The target is a SpoIIAA-like protein from Pontibacter.

Target sequence: MVPEAPDYIVIKIKEEDKLLSNVWQRSVTSEEYRAGLSLVKQYLLQHDIHLWLADSRKLANVTFEDQQWLIKKLVPELLTSKLQKIARVMHADVFTYISFEQQMERAYQNHPILAETAQFTSVEAALSWLYLKG

Starting antibody Fv, numbered sequentially along each chain: VH: DVQLQESGPSLVKPSQTLSLTCSVTGDSITRTYWSWIRKFPGNRLEYMGFVNNRENTFYNPSLKSRISITRDTSKNQYYLDLNSVTTEDTATYYCANLGLSYWGQGTLVTVSA VL: DIVLTQSPATLSVTPGNSVSLSCRASQSVVSSLHWYQQKSHESPRLLIKYANNLQSGIPSRFSGSGSGTDFTLSINSVETEDFGMYFCQQDFSENDTFGGGTKLEIK

Modelled complex:
Amino acid sequence: MVPEAPDYIVIKIKEEDKLLSNVWQRSVTSEEYRAGLSLVKQYLLQHDIHLWLADSRKLANVTFEDQQWLIKKLVPELLTSKLQKIARVMHADVFTYISFEQQMERAYQNHPILAETAQFTSVEAALSWLYLKG
Amino acid sequence: DVQLQESGPSLVKPSQTLSLTCSVTGDSITRTYWSWIRKFPGNRLEYMGFVNNRENTFYNPSLKSRISITRDTSKNQYYLDLNSVTTEDTATYYCANLGLSYWGQGTLVTVSA
Amino acid sequence: DIVLTQSPATLSVTPGNSVSLSCRASQSVVSSLHWYQQKSHESPRLLIKYANNLQSGIPSRFSGSGSGTDFTLSINSVETEDFGMYFCQQDFSENDTFGGGTKLEIK
């Protein structure tokens, strides 16, 4: 299933695998970043999704303010989701971002429940990890 | 089966601190985020903020210098403190979950001399 | 802050007729626009999440549409229990905001 989305992000849902994948198509403005992630959040909550692949290899210029928005507006509602594993695919040169694991830890201090997260440089490696049982 | 109940004084004098309690049953307040909302005379609703812990708090910018939202996990309660109130703070105050799908009954707080 | 403008302020309707309530945002909220009903002496009740997702227990005569800045709540064949206040709310921006409300009353 391929939901309707703006031209800067492609979202795919593979319902039989409970997998949502999003692929950023280019660099985006803060407005586009937040809009795209709001759609991803909506679909993660409205469908039976356990596995999330976020392909951010073309994503650049995400600001500190955008990361704070994500932590404050996106992450708290995702705690009510069925997510089990989150894989981020990033270009190897993107070392200035706080890792998703660090972002989750900061948002969820004193919370016992976190989705398992990992970062990869290829979609193939991310998918292999997402499909591992335990 | 989540239930929320507001409690606190119904009358507060100007310049004092308005303090309210939300008691939550059917869920642990440590599991997610919890909100305060108020409704002014004339049916205007205002989102005041949310809490999970001190590091994961949001306050409406219009209230930021006056508002504090805290919690007590041992009592499964969270709290609203609004400092230096004026008659413009007269409203019905609601506690709710972050997604605003569960609301308390609301408590009217009047600020007058 | 994102301003939500609801129109009309008051809507008078004869039971059995259908109505549409408007909510316009000052800037795009994508689909992060939600609808609530509040009857006298009651707390707000969530009707629709994400513009068009009807919540459990809400009658099917309620529906929502729109995206971006223009949103509509529709009530097909209004019943007497539907009279009251209706609010839209957005949670896209850092500060959640509500519309000013539409009062639905008997004609």

All structures and binding changes here are computed predictions, and none has been checked by measurement.

Do VH T32->L, VH N56->W and VL F92->V strengthen binding to the target?

Prediction: No, binding gets much weaker. In the starting design, VH N56 hydrogen-bonds to the backbone of target A107, VL F92 lies against target R34, A35 and S38, and VH T32 only grazes the surface. The candidate cannot be placed reliably, perhaps because it gives up both an amide partner and a broad ring.

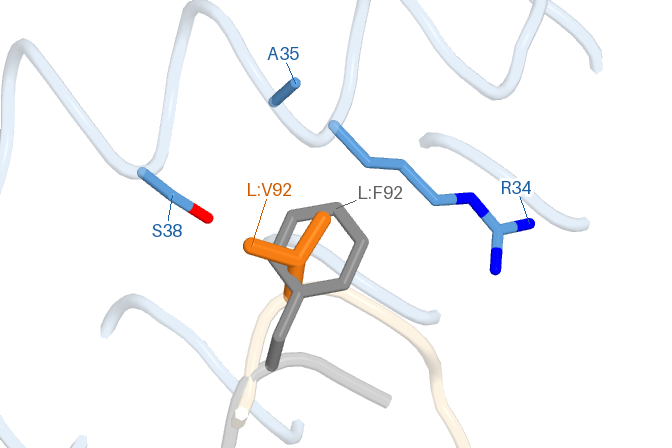
VL F92->V beside target R34, A35 and S38, with the old side chain gray, the new one orange and target residues blue. Only one of the repeated predictions is pictured each time, with dashes for its possible hydrogen bonds; the discussion ignores those that don't recur across predictions.

Does the variant with VH F50->E, VL N53->K and VL S93->I weaken or strengthen the association?

Prediction: It weakens it greatly, leaving no dependable pose. VH F50 and VL N53 originally just brush target K72 and Q46, while VL S93 bonds to target K73 through its backbone. Such modest side-chain contacts do not explain the loss.

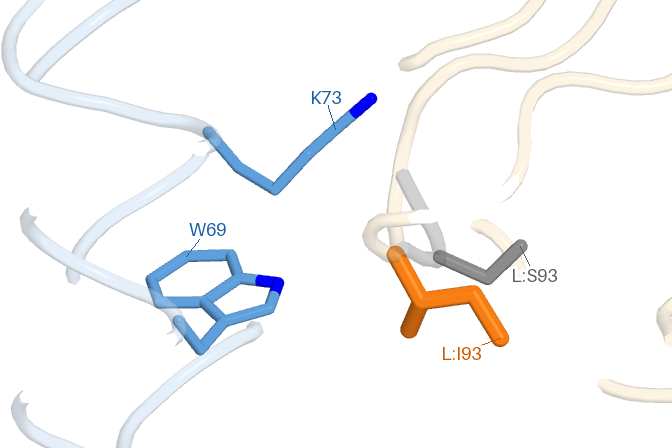
VL S93->I near target W69 and K73, laid onto the earlier pose.

Are VH Y33->V and VL Y50->S expected to enhance or reduce affinity?

Prediction: They should reduce it sharply. VH Y33 covers target P76 and L79, and VL Y50 rests on target Q42 and hydrogen-bonds to E77. Short side chains probably cannot span these surfaces, and the model finds no convincing placement.

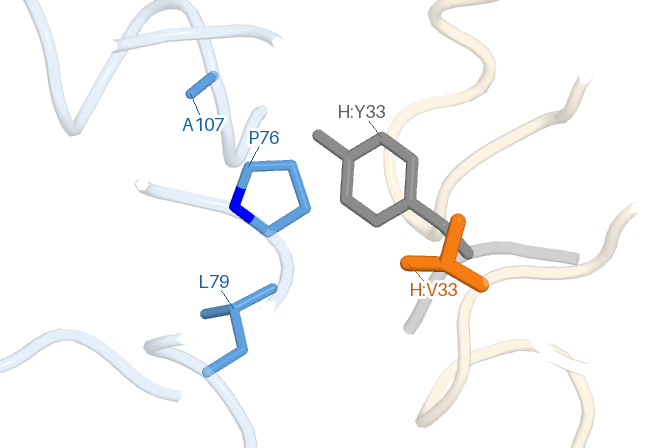
VH Y33->V near target P76, L79 and A107, laid onto the earlier pose.

How would you characterise the impact of VH Y33->S, VL F92->L and VL E94->I on the bound state?

Prediction: It is heavily destabilised, and the pose is uncertain. VL E94 has little contact to lose, so suspicion falls on removing the rings at VH 33 and VL 92. The starting design remains the template, the sequence on which the next candidate is built.

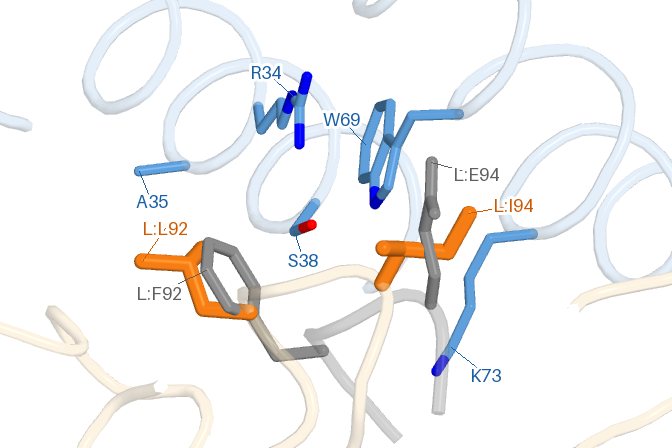
VL F92->L and VL E94->I with target R34, A35, S38, W69 and K73.

Would VH G99->S and VL F92->Y be a gain or a loss for binding?

Prediction: A gain, and this becomes the template. VL Y92 keeps the old ring's contacts, adds packing against target W69 and hydrogen-bonds to the backbone of A35, as a hydroxyl allows. VH S99 comes just within reach of target E77. Elsewhere, the VH R31 backbone bonds to target H111, while VL K49 loses its salt bridge to target E77. The tyrosine is a plausible contributor, but it is not tested alone.

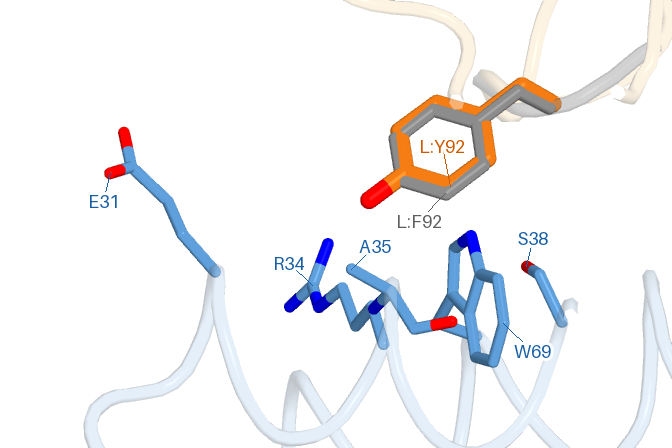
VL F92->Y among target E31, R34, A35, S38 and W69.

Do VH Y33->F and VL S31->T make the antibody bind more tightly?

Prediction: Yes, binding strengthens, and both are carried forward. Where VH Y33 contacts target P76, phenylalanine also reaches Y108 and H111, and VH N52 now settles against target Y108. Dropping the hydroxyl may let the ring sit better in this largely nonpolar patch. VL T31 preserves the serine's hydrogen bond to target Q42.

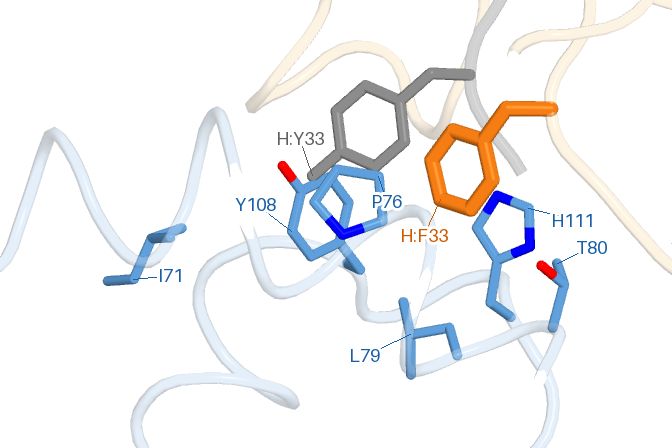
VH Y33->F among target I71, P76, L79, T80, Y108 and H111.

Does combining VH N52->F with VL D91->E weaken or strengthen the association?

Prediction: It weakens it greatly. VH F52 adds target H111 to its Y108 contact, and VL E91 gains a salt bridge to target K41 while staying near the like charge of E77. However, VH F33 loses target H111, VL Y50 loses target Q46, and VL Y92 loses its bond to target A35. The larger side chains may displace useful neighbours.

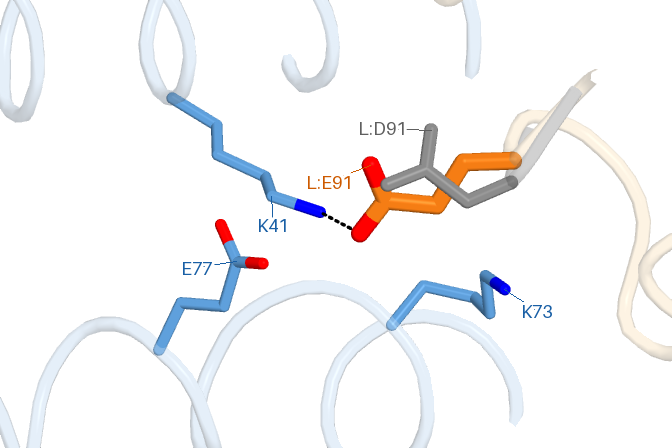
VL D91->E with target K41, K73 and E77.

Should VH T32->N, VH E55->R and VL N53->S enhance or reduce affinity?

Prediction: They should enhance it, giving a new template. VH 32 eases away from target T80, VL 53 eases away from target Q46, and VH 55 loses its faint contact with target R106. All three touch less, so the contacts do not account for the improvement.

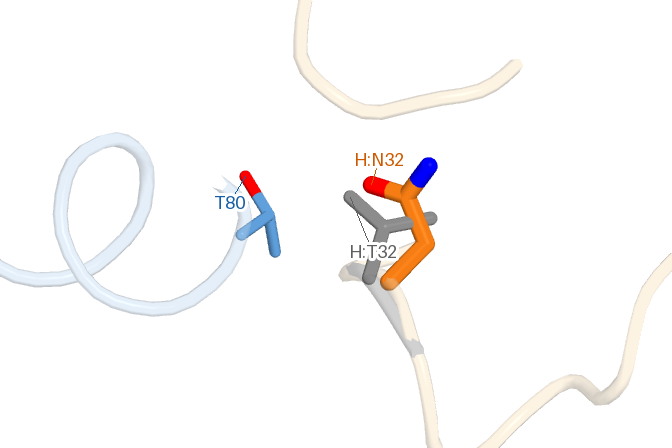
VH T32->N beside target T80.

What do VH T30->A, VH N52->L and VL S93->A do to the bound state?

Prediction: It is essentially unaltered, and the template stays. VH 52 trades packing on target Y108 and a hydrogen bond to H111 for nonpolar contact with H111. VH 30 remains peripheral, and VL E94 slips off target K72. VL A93 keeps the bond to target K73, which uses the antibody's backbone and needs no serine hydroxyl.

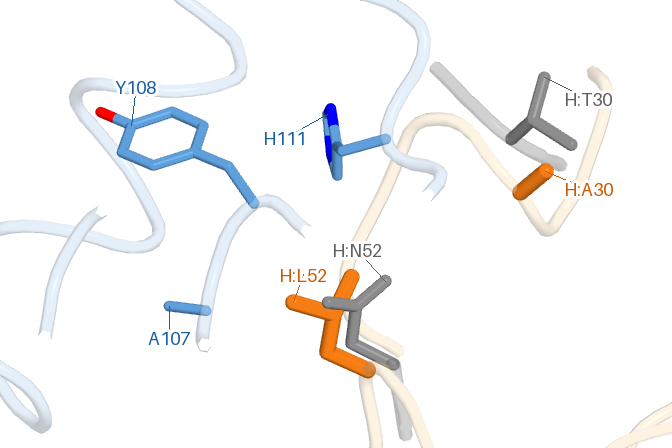
VH N52->L and VH T30->A near target A107, Y108 and H111.

Would VH F33->L, VH L98->M and VL D96->H be a gain or a loss for binding?

Prediction: A large loss, with no trustworthy pose. In the template, VH F33 spans target P76, L79, T80, Y108 and H111, VH L98 also meets P76, and VL D96 forms a salt bridge with target K73. Losing the ring or the negative charge could each be costly.

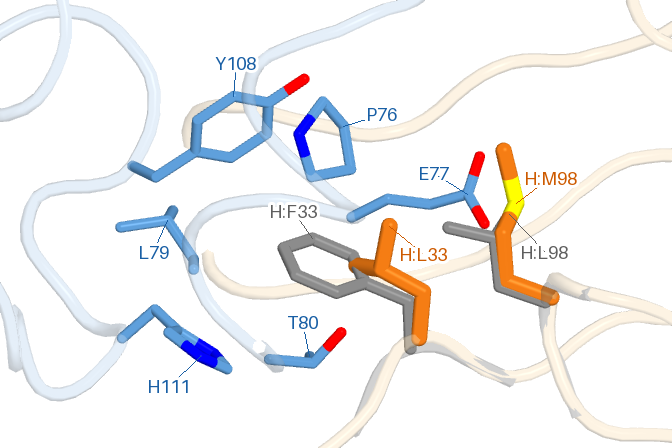
VH F33->L and VH L98->M near target P76, E77, L79, T80, Y108 and H111, laid onto the earlier pose.

Do VH T30->A, VH N56->F and VL Y92->F strengthen binding?

Prediction: No, binding stays about the same, so none is kept. VH 56 exchanges its bond to the target A107 backbone and its Y108 contact for packing on V75 and L79. VL F92 retains its ring contacts but loses the bond to target A35, VH F33 leaves target Y108, and VH A30 makes no lasting contact. New nonpolar packing may offset the lost bonds.

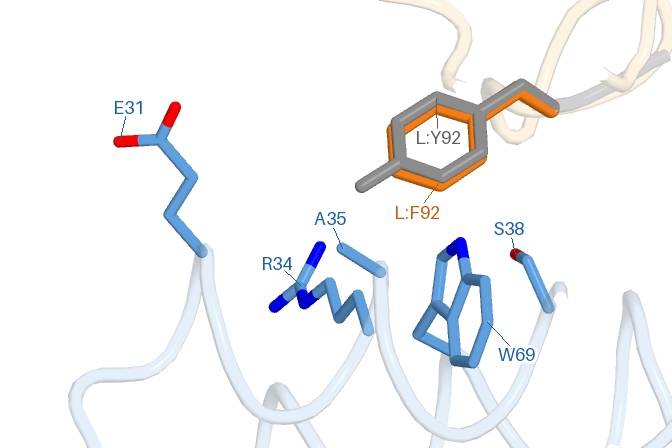
VL Y92->F among target E31, R34, A35, S38 and W69.

Does the variant with VH N52->L, VH T57->A and VL N52->S weaken or strengthen the association?

Prediction: It strengthens it and becomes the template. VH L52 stays against target Y108 without the asparagine's bond to H111. VH F50 gains target P76, while VH N56 loses target Y108. The other two mutations have no steady contact before or after. Since VH L52 also appears in an earlier neutral candidate, it cannot simply take the credit, and indirect loop adjustments may matter.

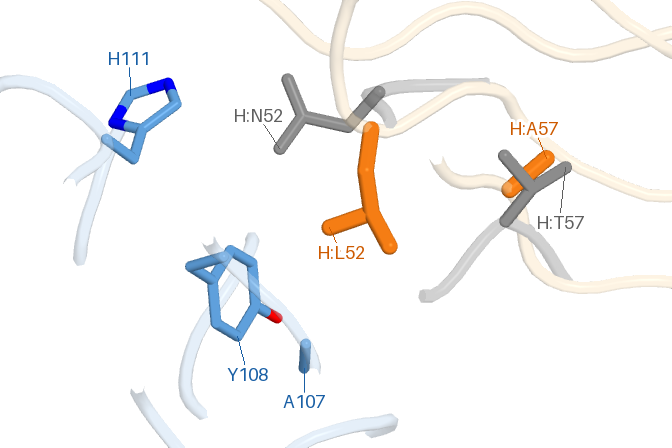
VH N52->L and VH T57->A near target A107, Y108 and H111.

Are VH N32->K, VH L98->F and VL Y50->F likely to enhance or reduce affinity?

Prediction: They should reduce it. VH F98 extends from target P76 to E77, VL F50 adds target L45 to Q42 and Q46, and VH R31 reaches target P112. But VH K32 drifts from target T80, as does VH F33, and VH F50 loses target P76. Extra bulk at VH 98 may disturb the packing around that proline.

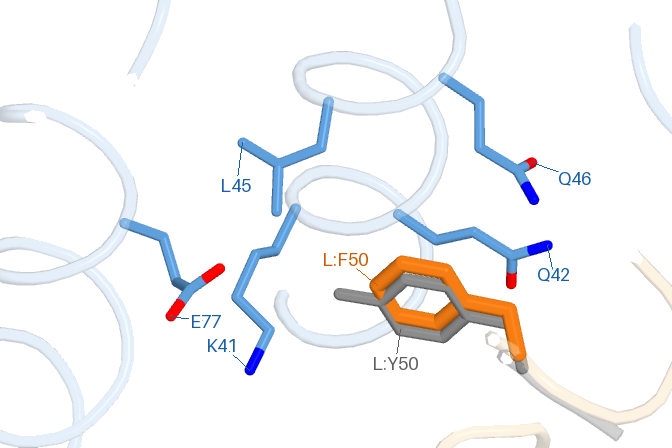
VL Y50->F with target K41, Q42, L45, Q46 and E77.

How do VH R31->Y, VL S53->D and VL D96->E affect the bound state?

Prediction: It is strongly destabilised. VH 31 moves from grazing target T80 to lying against P112, VL D53 loses the serine's hydrogen bond to target Q46, and VL E96 keeps the salt bridge to target K73. These shifts hardly explain so large a drop, but keeping that charge pair is evidently not enough.

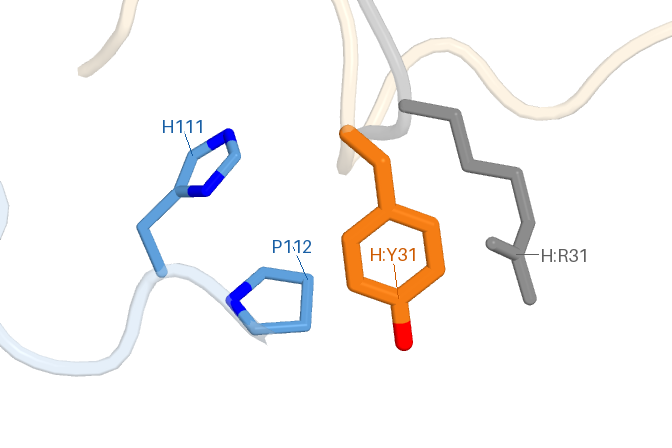
VH R31->Y near target H111 and P112, with the old binder laid onto the new pose.

Would VH F50->L, VH F58->E and VL D96->A be a gain or a loss for binding?

Prediction: A large loss, and the pose becomes unreliable. The template's VH F50 and F58 rest against target P76 and K72, and VL D96 pairs with target K73. Glutamate might seem to suit a lysine, but any such benefit apparently cannot replace the rings and salt bridge.

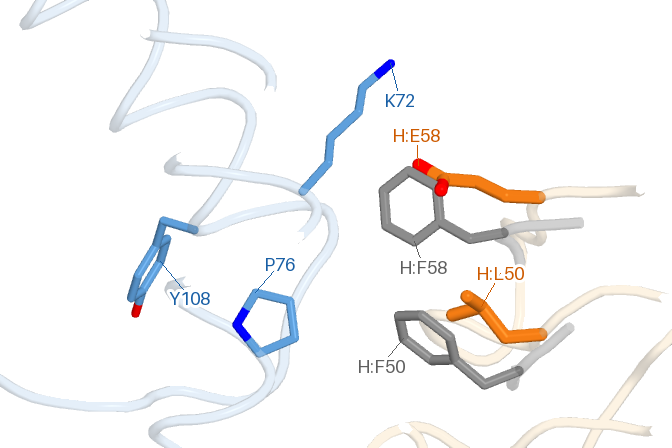
VH F58->E and VH F50->L near target K72, P76 and Y108.

The best design is therefore the template set by VH N52->L, VH T57->A and VL N52->S. It also carries VH T32->N, Y33->F, E55->R and G99->S, and VL S31->T, N53->S and F92->Y. It is predicted to bind far better than the start, with a confidently modelled interface.

Final sequence: VH: DVQLQESGPSLVKPSQTLSLTCSVTGDSITRNFWSWIRKFPGNRLEYMGFVLNRRNAFYNPSLKSRISITRDTSKNQYYLDLNSVTTEDTATYYCANLSLSYWGQGTLVTVSA VL: DIVLTQSPATLSVTPGNSVSLSCRASQSVVTSLHWYQQKSHESPRLLIKYASSLQSGIPSRFSGSGSGTDFTLSINSVETEDFGMYFCQQDYSENDTFGGGTKLEIK

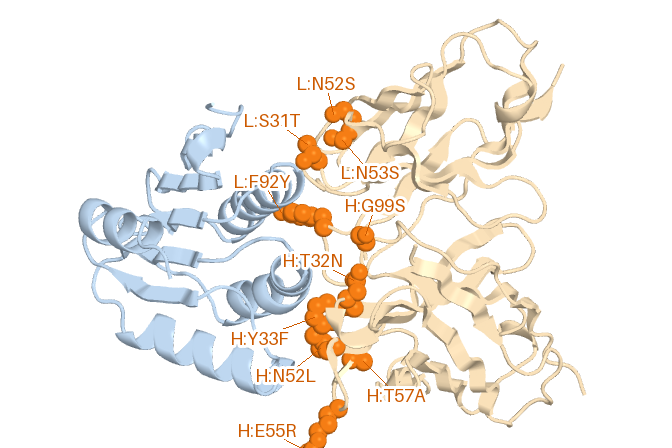
The final complex, with the target pale blue, the binder pale orange and side chains that differ from the start as orange spheres.

What does this target want? The predictions favor nonpolar cover around its P76, L79 and Y108, from phenylalanines at VH 33 and 50 and leucines at VH 52 and 98. They favor a ring at VL 92 against target R34, A35, S38 and W69, with tyrosine adding a hydrogen bond, and rings at VL 50 and VH 58 over target Q42 and K72. Polar support comes from VL D96 pairing with target K73, small hydroxyl side chains at VL 31, 32 and 53 bonding to target Q42, S38 and Q46, and VH N53 and N56 bonding to the target backbone at Y108 and A107.

The predictions argue against removing the rings at VH 33, VH 50 or VL 92, replacing VL D96, or adding bulk at VH 52, VH 98 or VL 91 that displaces neighbours. Because every candidate combines mutations, these preferences remain inferences from groups of changes.